# Editing a nanobody against a DipZ thioredoxin-like C-terminal domain

The target was a DipZ thioredoxin-like C-terminal domain-containing protein from unclassified Nitrososphaerota, possibly a single domain of it.

Target sequence: MKQDHFYLVGQWKNFSDRMQTVSYNGTIILPYYAKDVHIVAAGSYTDIQILLDGKAIAVNDSGLDLKNGTAHISEHRLYNIVSSEQVGSHILTIIAHQGCQIYTFTFG

Starting nanobody (VHH): DVQLVESGGGLVQAGGSLGLSCAASGTITNVLYMGWYRQAPGKQREMVATSLASGSIWYADSAKGRFTISRDNAKNTVYLQMNSLKPEDTAVYYCNYLEALSDDEYASYWGQGTQVTVSS

Predicted starting complex, target first:
């Protein structure tokens, strides 16, 4: 898993291929330069909440898997979290609820 | 309750330097990051540099090697030293802090902005 430029808050268990929240919530602070952000994630009917640049993510920036700033996580798959009209530099805050497993981030 | 005030902007010749500062009034306890954004005319606001609570620092590619972010926690102040300035750096520069109020409650603070103009 590629974890080079992010910061974890809360308690996380690190595996060879993923990170899993151990506490009630775990938070990822992810600076990036891209148009789209996807995550490969899995869980047992858990979810993530998204802030973009410290604010609730706007509809125009919300990826296909986001509804009202929330993505529901269960299947092990790629989730489309941010889908902006233009490439740009941003900070993504991912608030992952207990049991959420994050494998990798991809950027488009 | 918390107010951020930027200063240090101005007019400078290409190749010159400016130092920006952003002072926070009030108490901020759980800062997840503090950083600088900029917005040029006709463009979207973009992050330029951020200092994460872990101590890690991130720079946009346009800023790498020329800009340095630093902070003074005793003064609740973040700085951006900008060297080798180019006309493309002309923008209003904003500071931004993200505070965690709880496990799932966050507050974002923004300054009013300071104009940086780089003439050729």
């Amino acid at each position: 898993m590629k974890q080079d430029h992010f910061y974890l808050v809360g308690q996380w268990k690190n595996f060879s291929d993923r990170m899993q929240t151990v506490s009630y919530n775990g938070t990822i602070i992810l600076p990036y330069y891209a148009k789209d952000v996807h995550i490969v994630a899995a869980g047992s009917y858990t979810d993530i909440q998204i802030l973009l640049d410290g604010k609730a993510i706007a509809v125009n920036d919300s990826g296909l898997d986001l509804k009202n700033g929330t993505a529901h996580i269960s299947e092990h798959r790629l989730y489309n979290i941010v889908s902006s009209e233009q490439v740009g530099s941003h900070i993504l805050t991912i608030i992952a609820h207990q049991g959420c497993q994050i494998y990798t981030f991809t950027f488009g | 309750d918390v107010q951020l005030v930027e200063s240090g902007g101005g007019l400078v010749q290409a190749g010159g330097s400016l130092g920006l500062s952003c002072a926070a009034s009030g108490t901020i306890t759980n800062v997840l990051y503090m950083g600088w954004y900029r917005q040029a005319p006709g463009k979207q606001r973009e992050m330029v540099a951020t200092s994460l609570a872990s101590g890690s620092i991130w720079y946009a590619d346009s800023a790498k090697g020329r800009f340095t972010i630093s902070r003074d926690n005793a003064k609740n102040t973040v700085y951006l030293q900008m060297n080798s300035l180019k006309p493309e750096d002309t923008a209003v520069y904003y500071c931004n802090y993200l505070e965690a109020l709880s496990d799932d409650e966050y507050a974002s603070y923004w300054g009013q902005g300071t104009q940086v103009t780089v003439s050729s």

The site consisted of target strands bearing Tyr7, Ile29, Pro31, Leu51, Ile91 and Ile95 among polar residues such as Asn25, Thr27 and Ser89, plus loops around His5 and Gly54. The nanobody met it with all three CDRs and part of its framework. Numbering is sequential along each chain and follows no antibody scheme.

All structures and all outcomes for binding were computational predictions, not measurements. Each design was made from the baseline, meaning the best design so far.

## 1. Leu52Trp

Leu52Trp in CDR2 was strongly disfavored by the calculation. Leucine had rested against target Pro31, and with tryptophan no reliable binding pose emerged. The indole was probably too large for that space. The starting design remained the baseline.

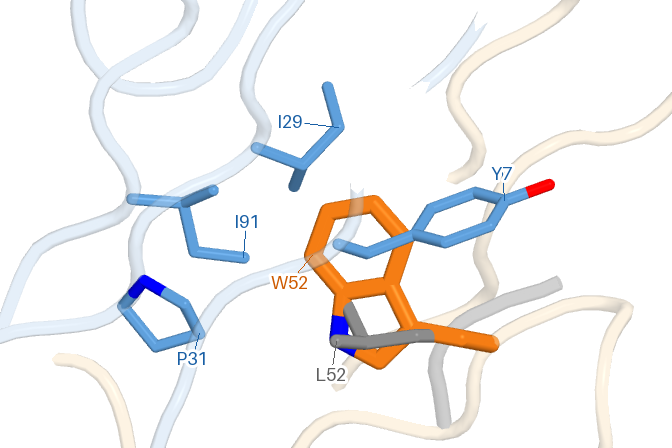
Leu52Trp overlaid on the baseline pose, with the old side chain gray, the new one orange, and target Tyr7, Ile29, Pro31 and Ile91 blue. Here and below, any dashes link polar atoms that lie close in one sampled model; the text goes by what most predictions agree on, which may be fewer bonds.

## 2. Asp104Val and Ser108Asn

Asp104Val with Ser108Asn, both in CDR3, was computed to be favorable. Asn108 kept serine's packing against target Gly54 and added hydrogen bonds to the backbone of target Asp53 and Gly54, plausibly because its amide reaches farther than a hydroxyl. Val104 settled against target Asn25, which aspartate had only grazed.

Elsewhere, binder Asp103 gained a hydrogen bond to target Asn25, and binder Trp110 left target Lys55. Neither edit was tested alone, and both entered the baseline.

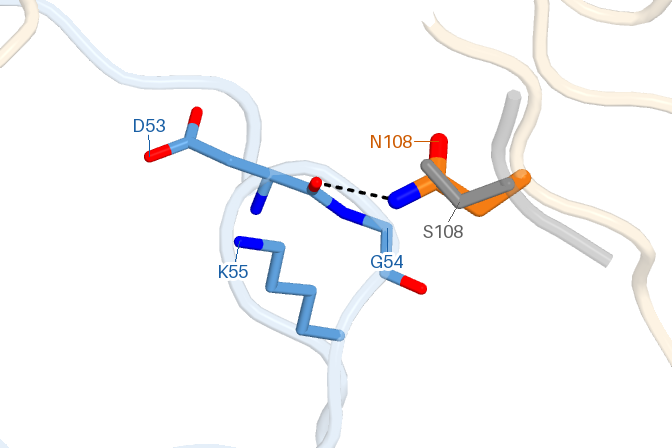
Ser108Asn beside target Asp53, Gly54 and Lys55.

## 3. Trp58Val and Asp103Tyr

Trp58Val in CDR2 combined with Asp103Tyr in CDR3 was disfavored by the calculation. The broad tryptophan ring had covered target Gln3, Pro31, Tyr32, Tyr33 and Ser89, whereas valine reached only Pro31. Tyr103 traded the hydrogen bond to target Asn25 for packing on target Tyr24, and binder Met47, Leu52 and Val104 also lost contacts. Reduced packing was a likely cause, and the pair was dropped.

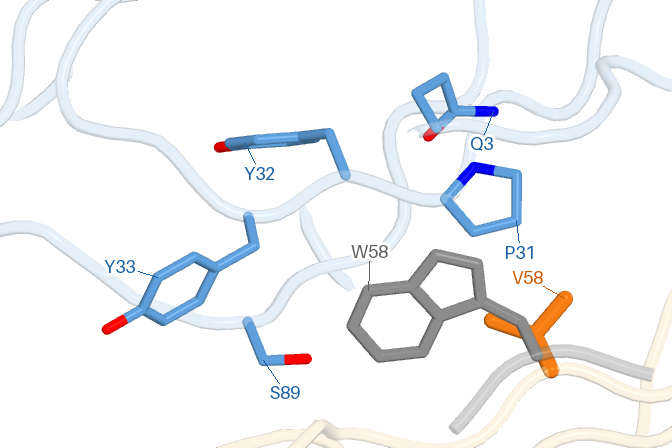
Trp58Val with target Gln3, Pro31, Tyr32, Tyr33 and Ser89.

## 4. Tyr33Phe and Trp58Phe

Tyr33Phe in CDR1 with Trp58Phe was computed to be highly unfavorable. Binder Tyr33 had laid its ring on target Ile29 and Ile91 while hydrogen bonding to the backbone of target Gly54. The edited nanobody could not be placed with confidence. Either the missing hydroxyl at 33 or the smaller ring at 58 could have been responsible.

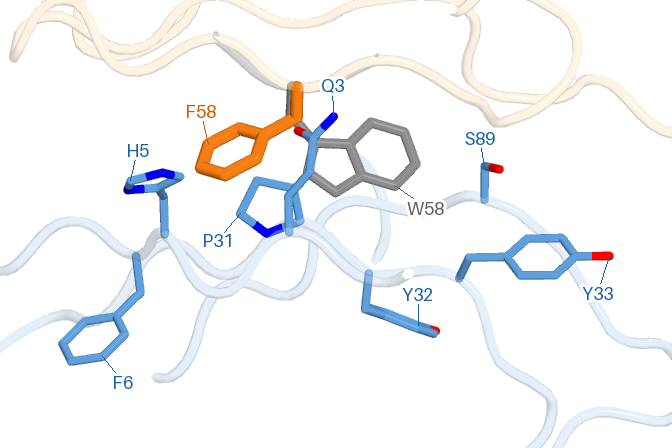
Trp58Phe overlaid on the baseline pose, near target Pro31, Tyr32, Tyr33 and Ser89.

## 5. Ile57Thr and Trp58Pro

Ile57Thr and Trp58Pro in CDR2 were together heavily disfavored by the calculation, and the pose became uncertain. Binder Ile57 had made no lasting target contact, which made position 58 the likelier cause. Proline would remove the indole surface and could distort the local backbone.

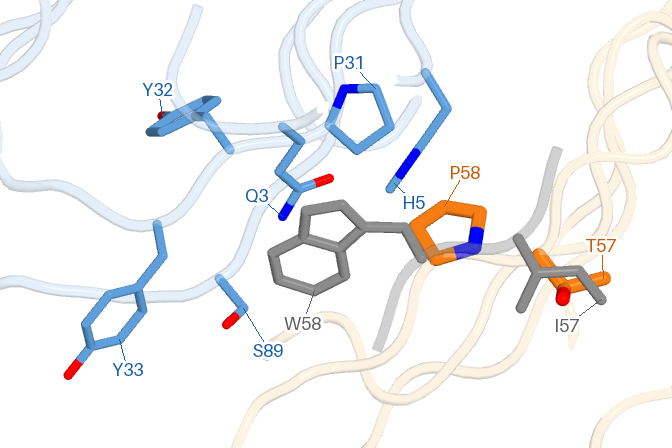
Ile57Thr and Trp58Pro near target His5, Pro31, Tyr32 and Ser89.

## 6. Leu32Tyr

For Leu32Tyr in CDR1, the computed effect was very unfavorable. Leucine had made an aliphatic contact with target Val9 and Ile29, while tyrosine yielded no dependable complex. A longer, rigid side chain with a polar tip may have fitted this hydrophobic patch poorly.

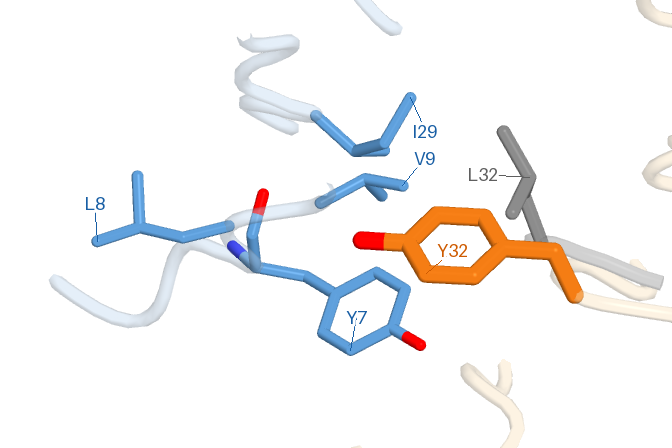
Leu32Tyr overlaid on the baseline pose, with target Tyr7, Leu8, Val9 and Ile29.

## 7. Ser54Tyr

Ser54Tyr, an edit in CDR2, was strongly disfavored by the calculation. The small serine had sat against target Tyr7. Two tyrosines can stack, but no convincing pose was found, suggesting that the loop lay too close to admit another ring.

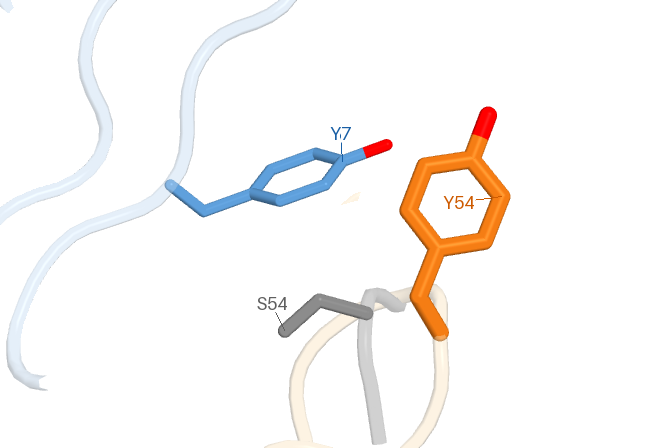
Ser54Tyr beside target Tyr7.

## 8. Leu52Val and Tyr106Phe

Leu52Val in CDR2 with Tyr106Phe in CDR3 was computed to be markedly unfavorable. Binder Tyr106 had hydrogen bonded to target Thr27 and leaned on target Leu51 and Ile95. Phenylalanine lacks the hydroxyl, and the shorter valine may have fallen short of target Pro31. The new pose was unreliable, and the two effects could not be separated.

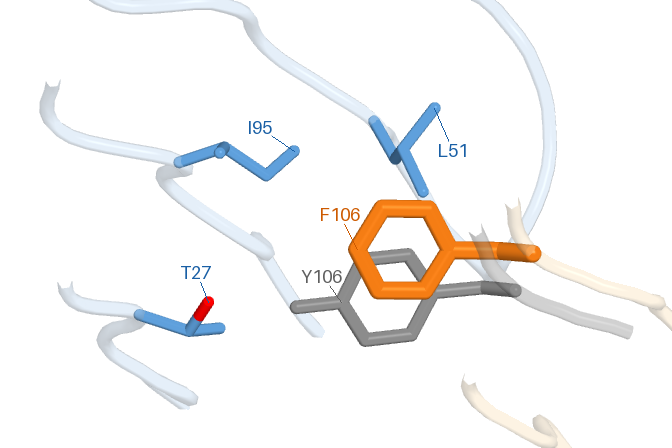
Tyr106Phe with target Thr27, Leu51 and Ile95.

## 9. Leu98Phe and Asp103Gly

Leu98Phe with Asp103Gly, both in CDR3, was computed to be about neutral. Leucine had only skimmed the surface, whereas Phe98 packed against target Ile29, Leu51, Gly54 and Thr93. Gly103 gave up the hydrogen bond and packing with target Asn25, and binder Tyr106 lost target Leu51. Gains and losses may have cancelled, or each may have mattered little. Design 2 remained the baseline.

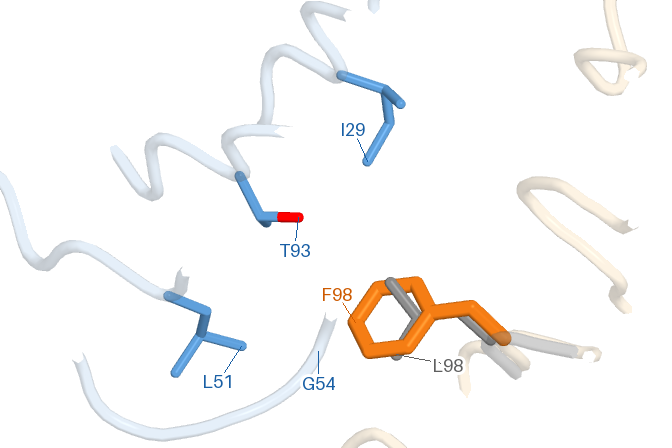
Leu98Phe with target Ile29, Leu51, Gly54 and Thr93.

## 10. Ile57Ser and Asp103Tyr

Ile57Ser with Asp103Tyr was disfavored by the calculation. Position 57 had no persistent target contact before or after. As in design 3, Tyr103 shifted from target Asn25 to Tyr24, and binder Val104 lost its Asn25 contact. Since design 9 had tolerated losing the hydrogen bond, tyrosine's bulk or an effect of Ser57 within the nanobody seemed a likelier explanation.

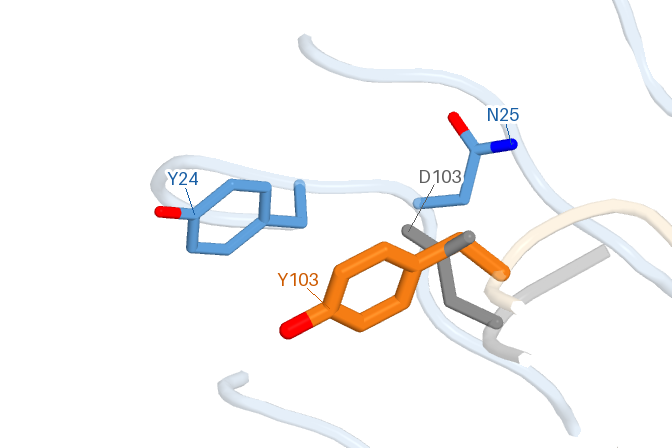
Asp103Tyr beside target Tyr24 and Asn25.

## 11. Ala53Gly

Ala53Gly in CDR2 was favored by the calculation and joined the baseline. Alanine had packed against target Tyr7, which glycine merely brushed, and binder Val104 lost its contact with target Asn25. These losses did not explain the gain. Glycine's backbone freedom may have let the loop sit more comfortably.

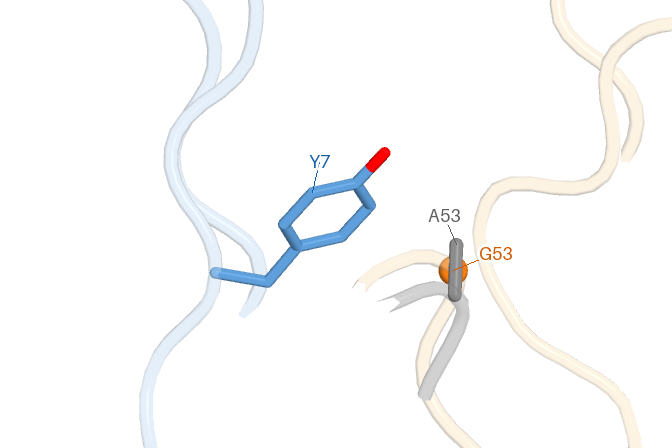
Ala53Gly beside target Tyr7.

## 12. Asp103Ser and Tyr106Gly

Asp103Ser with Tyr106Gly was computed to be strongly unfavorable, leaving no trustworthy pose. Binder Asp103 had hydrogen bonded to target Asn25, while Tyr106 had engaged target Thr27, Leu51 and Ile95. Removing the whole tyrosine side chain was probably the greater loss, though it was not tested alone.

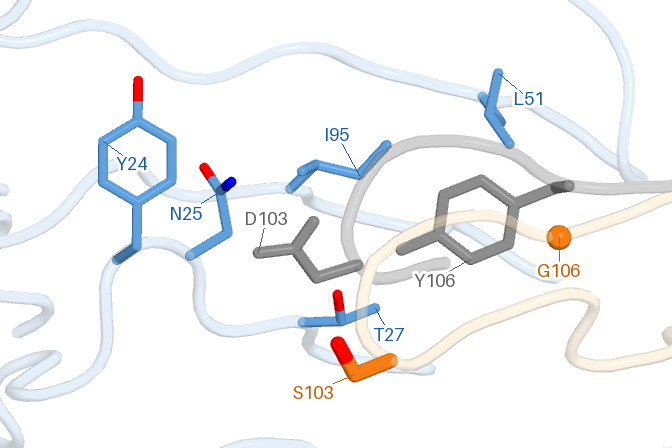
Asp103Ser and Tyr106Gly overlaid on the baseline pose, with target Asn25, Thr27, Leu51 and Ile95.

## 13. Trp58Met and Leu98Tyr

When Trp58Met was paired with Leu98Tyr, the calculation sharply disfavored the design and gave no well-defined complex. In this baseline, binder Trp58 had lain across target His5, Pro31 and Tyr32, and Leu98 had lightly touched target Gly54 and Thr93. Flexible methionine probably replaced the flat indole poorly. Position 98 had already accepted a ring, although the added hydroxyl could also have hurt.

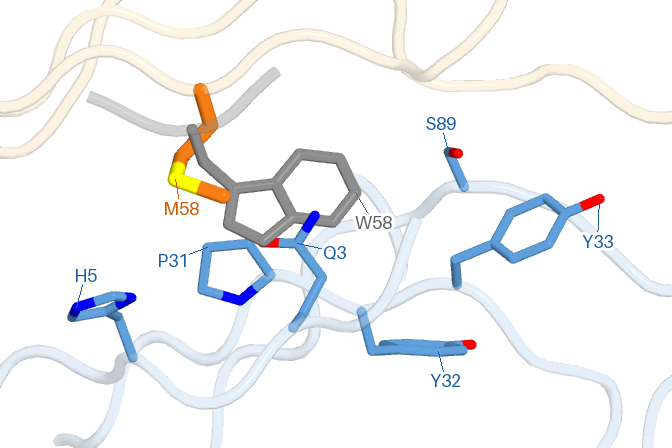
Trp58Met near target His5, Pro31, Tyr32 and Ser89.

## 14. Thr50Ile and Leu52Tyr

Thr50Ile and Leu52Tyr in CDR2 were computed to be very unfavorable as a pair. Both original residues had contacted target Pro31, with Thr50 also on target Ile91 and Leu52 on target Tyr7. No credible pose remained. As with Leu52Trp, added bulk may have crowded this region.

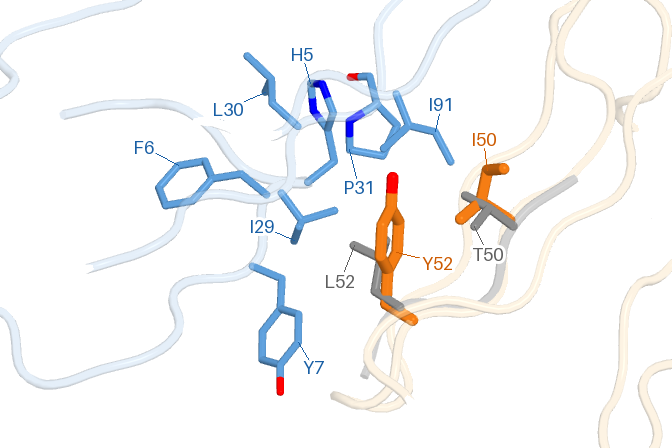
Thr50Ile and Leu52Tyr overlaid on the baseline pose, near target Tyr7, Ile29, Pro31 and Ile91.

## 15. Leu98Phe

Leu98Phe alone left predicted binding essentially unchanged. The ring turned leucine's glancing contacts into packing on target Leu51, Gly54 and Thr93, but binder Asp103 lost its hold on target Asn25. The extra packing brought no net benefit, and design 11 remained the baseline.

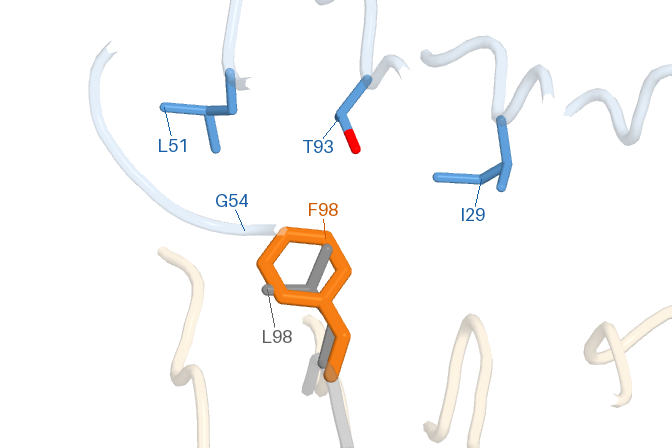
Leu98Phe near target Ile29, Leu51, Gly54 and Thr93.

## 16. Gly53Ala and Asp103Pro

Gly53Ala with Asp103Pro was computed to be unfavorable. Alanine restored packing on target Tyr7, and binder Leu32 regained target Val9. Proline lost the hydrogen bond to target Asn25 and only grazed the surface. Reversing design 11 could have accounted for the decline, so proline's share was unclear.

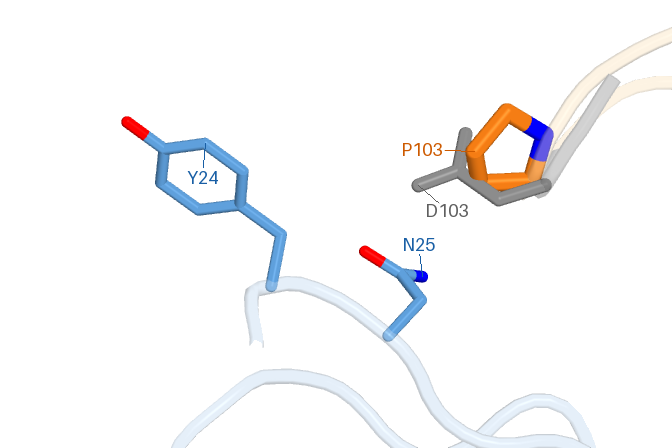
Asp103Pro beside target Tyr24 and Asn25.

## 17. Leu98Phe and Glu99Arg

Leu98Phe with Glu99Arg in CDR3 was favored by the calculation, and both edits were kept. Phe98 again packed against target Leu51, Gly54 and Thr93. Binder Asp103 lost its earlier contacts with target Asn25, and Tyr106 lost target Leu51.

Comparison with design 15 pointed to Glu99Arg as the source of the gain, at least alongside Phe98. Neither residue at 99 held a steady target contact, so the contacts left this unexplained. A change in charge balance or loop shape was possible.

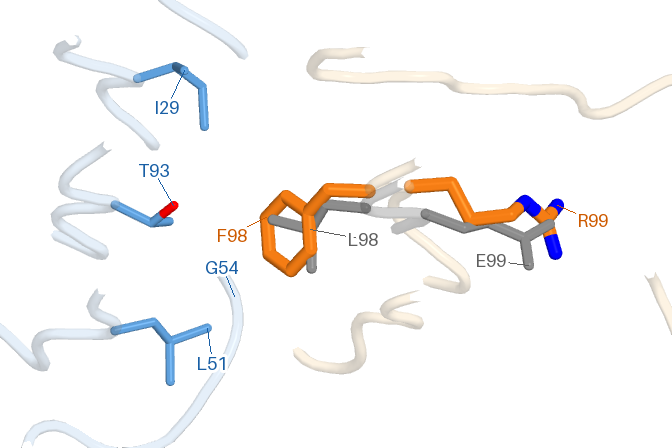
Leu98Phe and Glu99Arg with target Ile29, Leu51, Gly54 and Thr93.

## The final design and what the target wants

Design 17 was the best overall and was computed to be far more favorable than the start, with a confidently predicted interface. It carried Ala53Gly, Leu98Phe, Glu99Arg, Asp104Val and Ser108Asn.

Final sequence: DVQLVESGGGLVQAGGSLGLSCAASGTITNVLYMGWYRQAPGKQREMVATSLGSGSIWYADSAKGRFTISRDNAKNTVYLQMNSLKPEDTAVYYCNYFRALSDVEYANYWGQGTQVTVSS

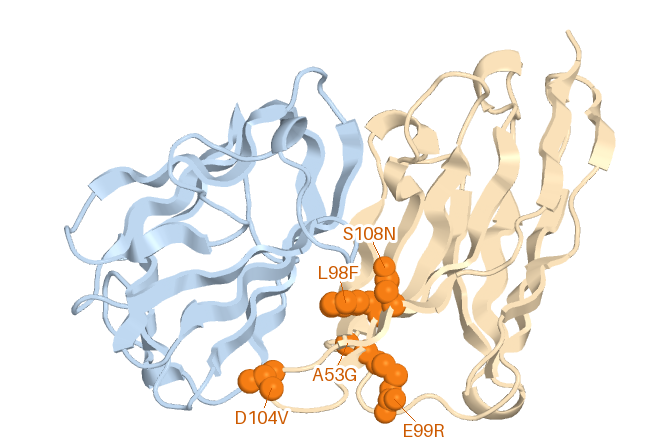
The final complex, with the target pale blue, the binder pale orange, and side chains that differ from the start as orange spheres.

The predictions favored a closely fitted, largely hydrophobic center. Binder Leu32 and Tyr33 covered target Ile29, while Met47, Thr50, Leu52 and a broad Trp58 surrounded target Pro31. Hydrogen bonds tied binder Tyr33, Tyr37 and Asn108 to the target's Asp53–Gly54 loop and Tyr106 to target Thr27. In the final model, the backbones of binder Met47 and Asp103 also bonded to target Ser89 and Asn25, respectively.

The predictions also favored glycine at binder position 53 and arginine at 99 beside Phe98, for reasons the contacts did not reveal. They disfavored large aromatics at 32, 52 and 54. They also disfavored every design that replaced binder Tyr33, Trp58 or Tyr106, or put tyrosine at 103, although each of those changes came with a second edit.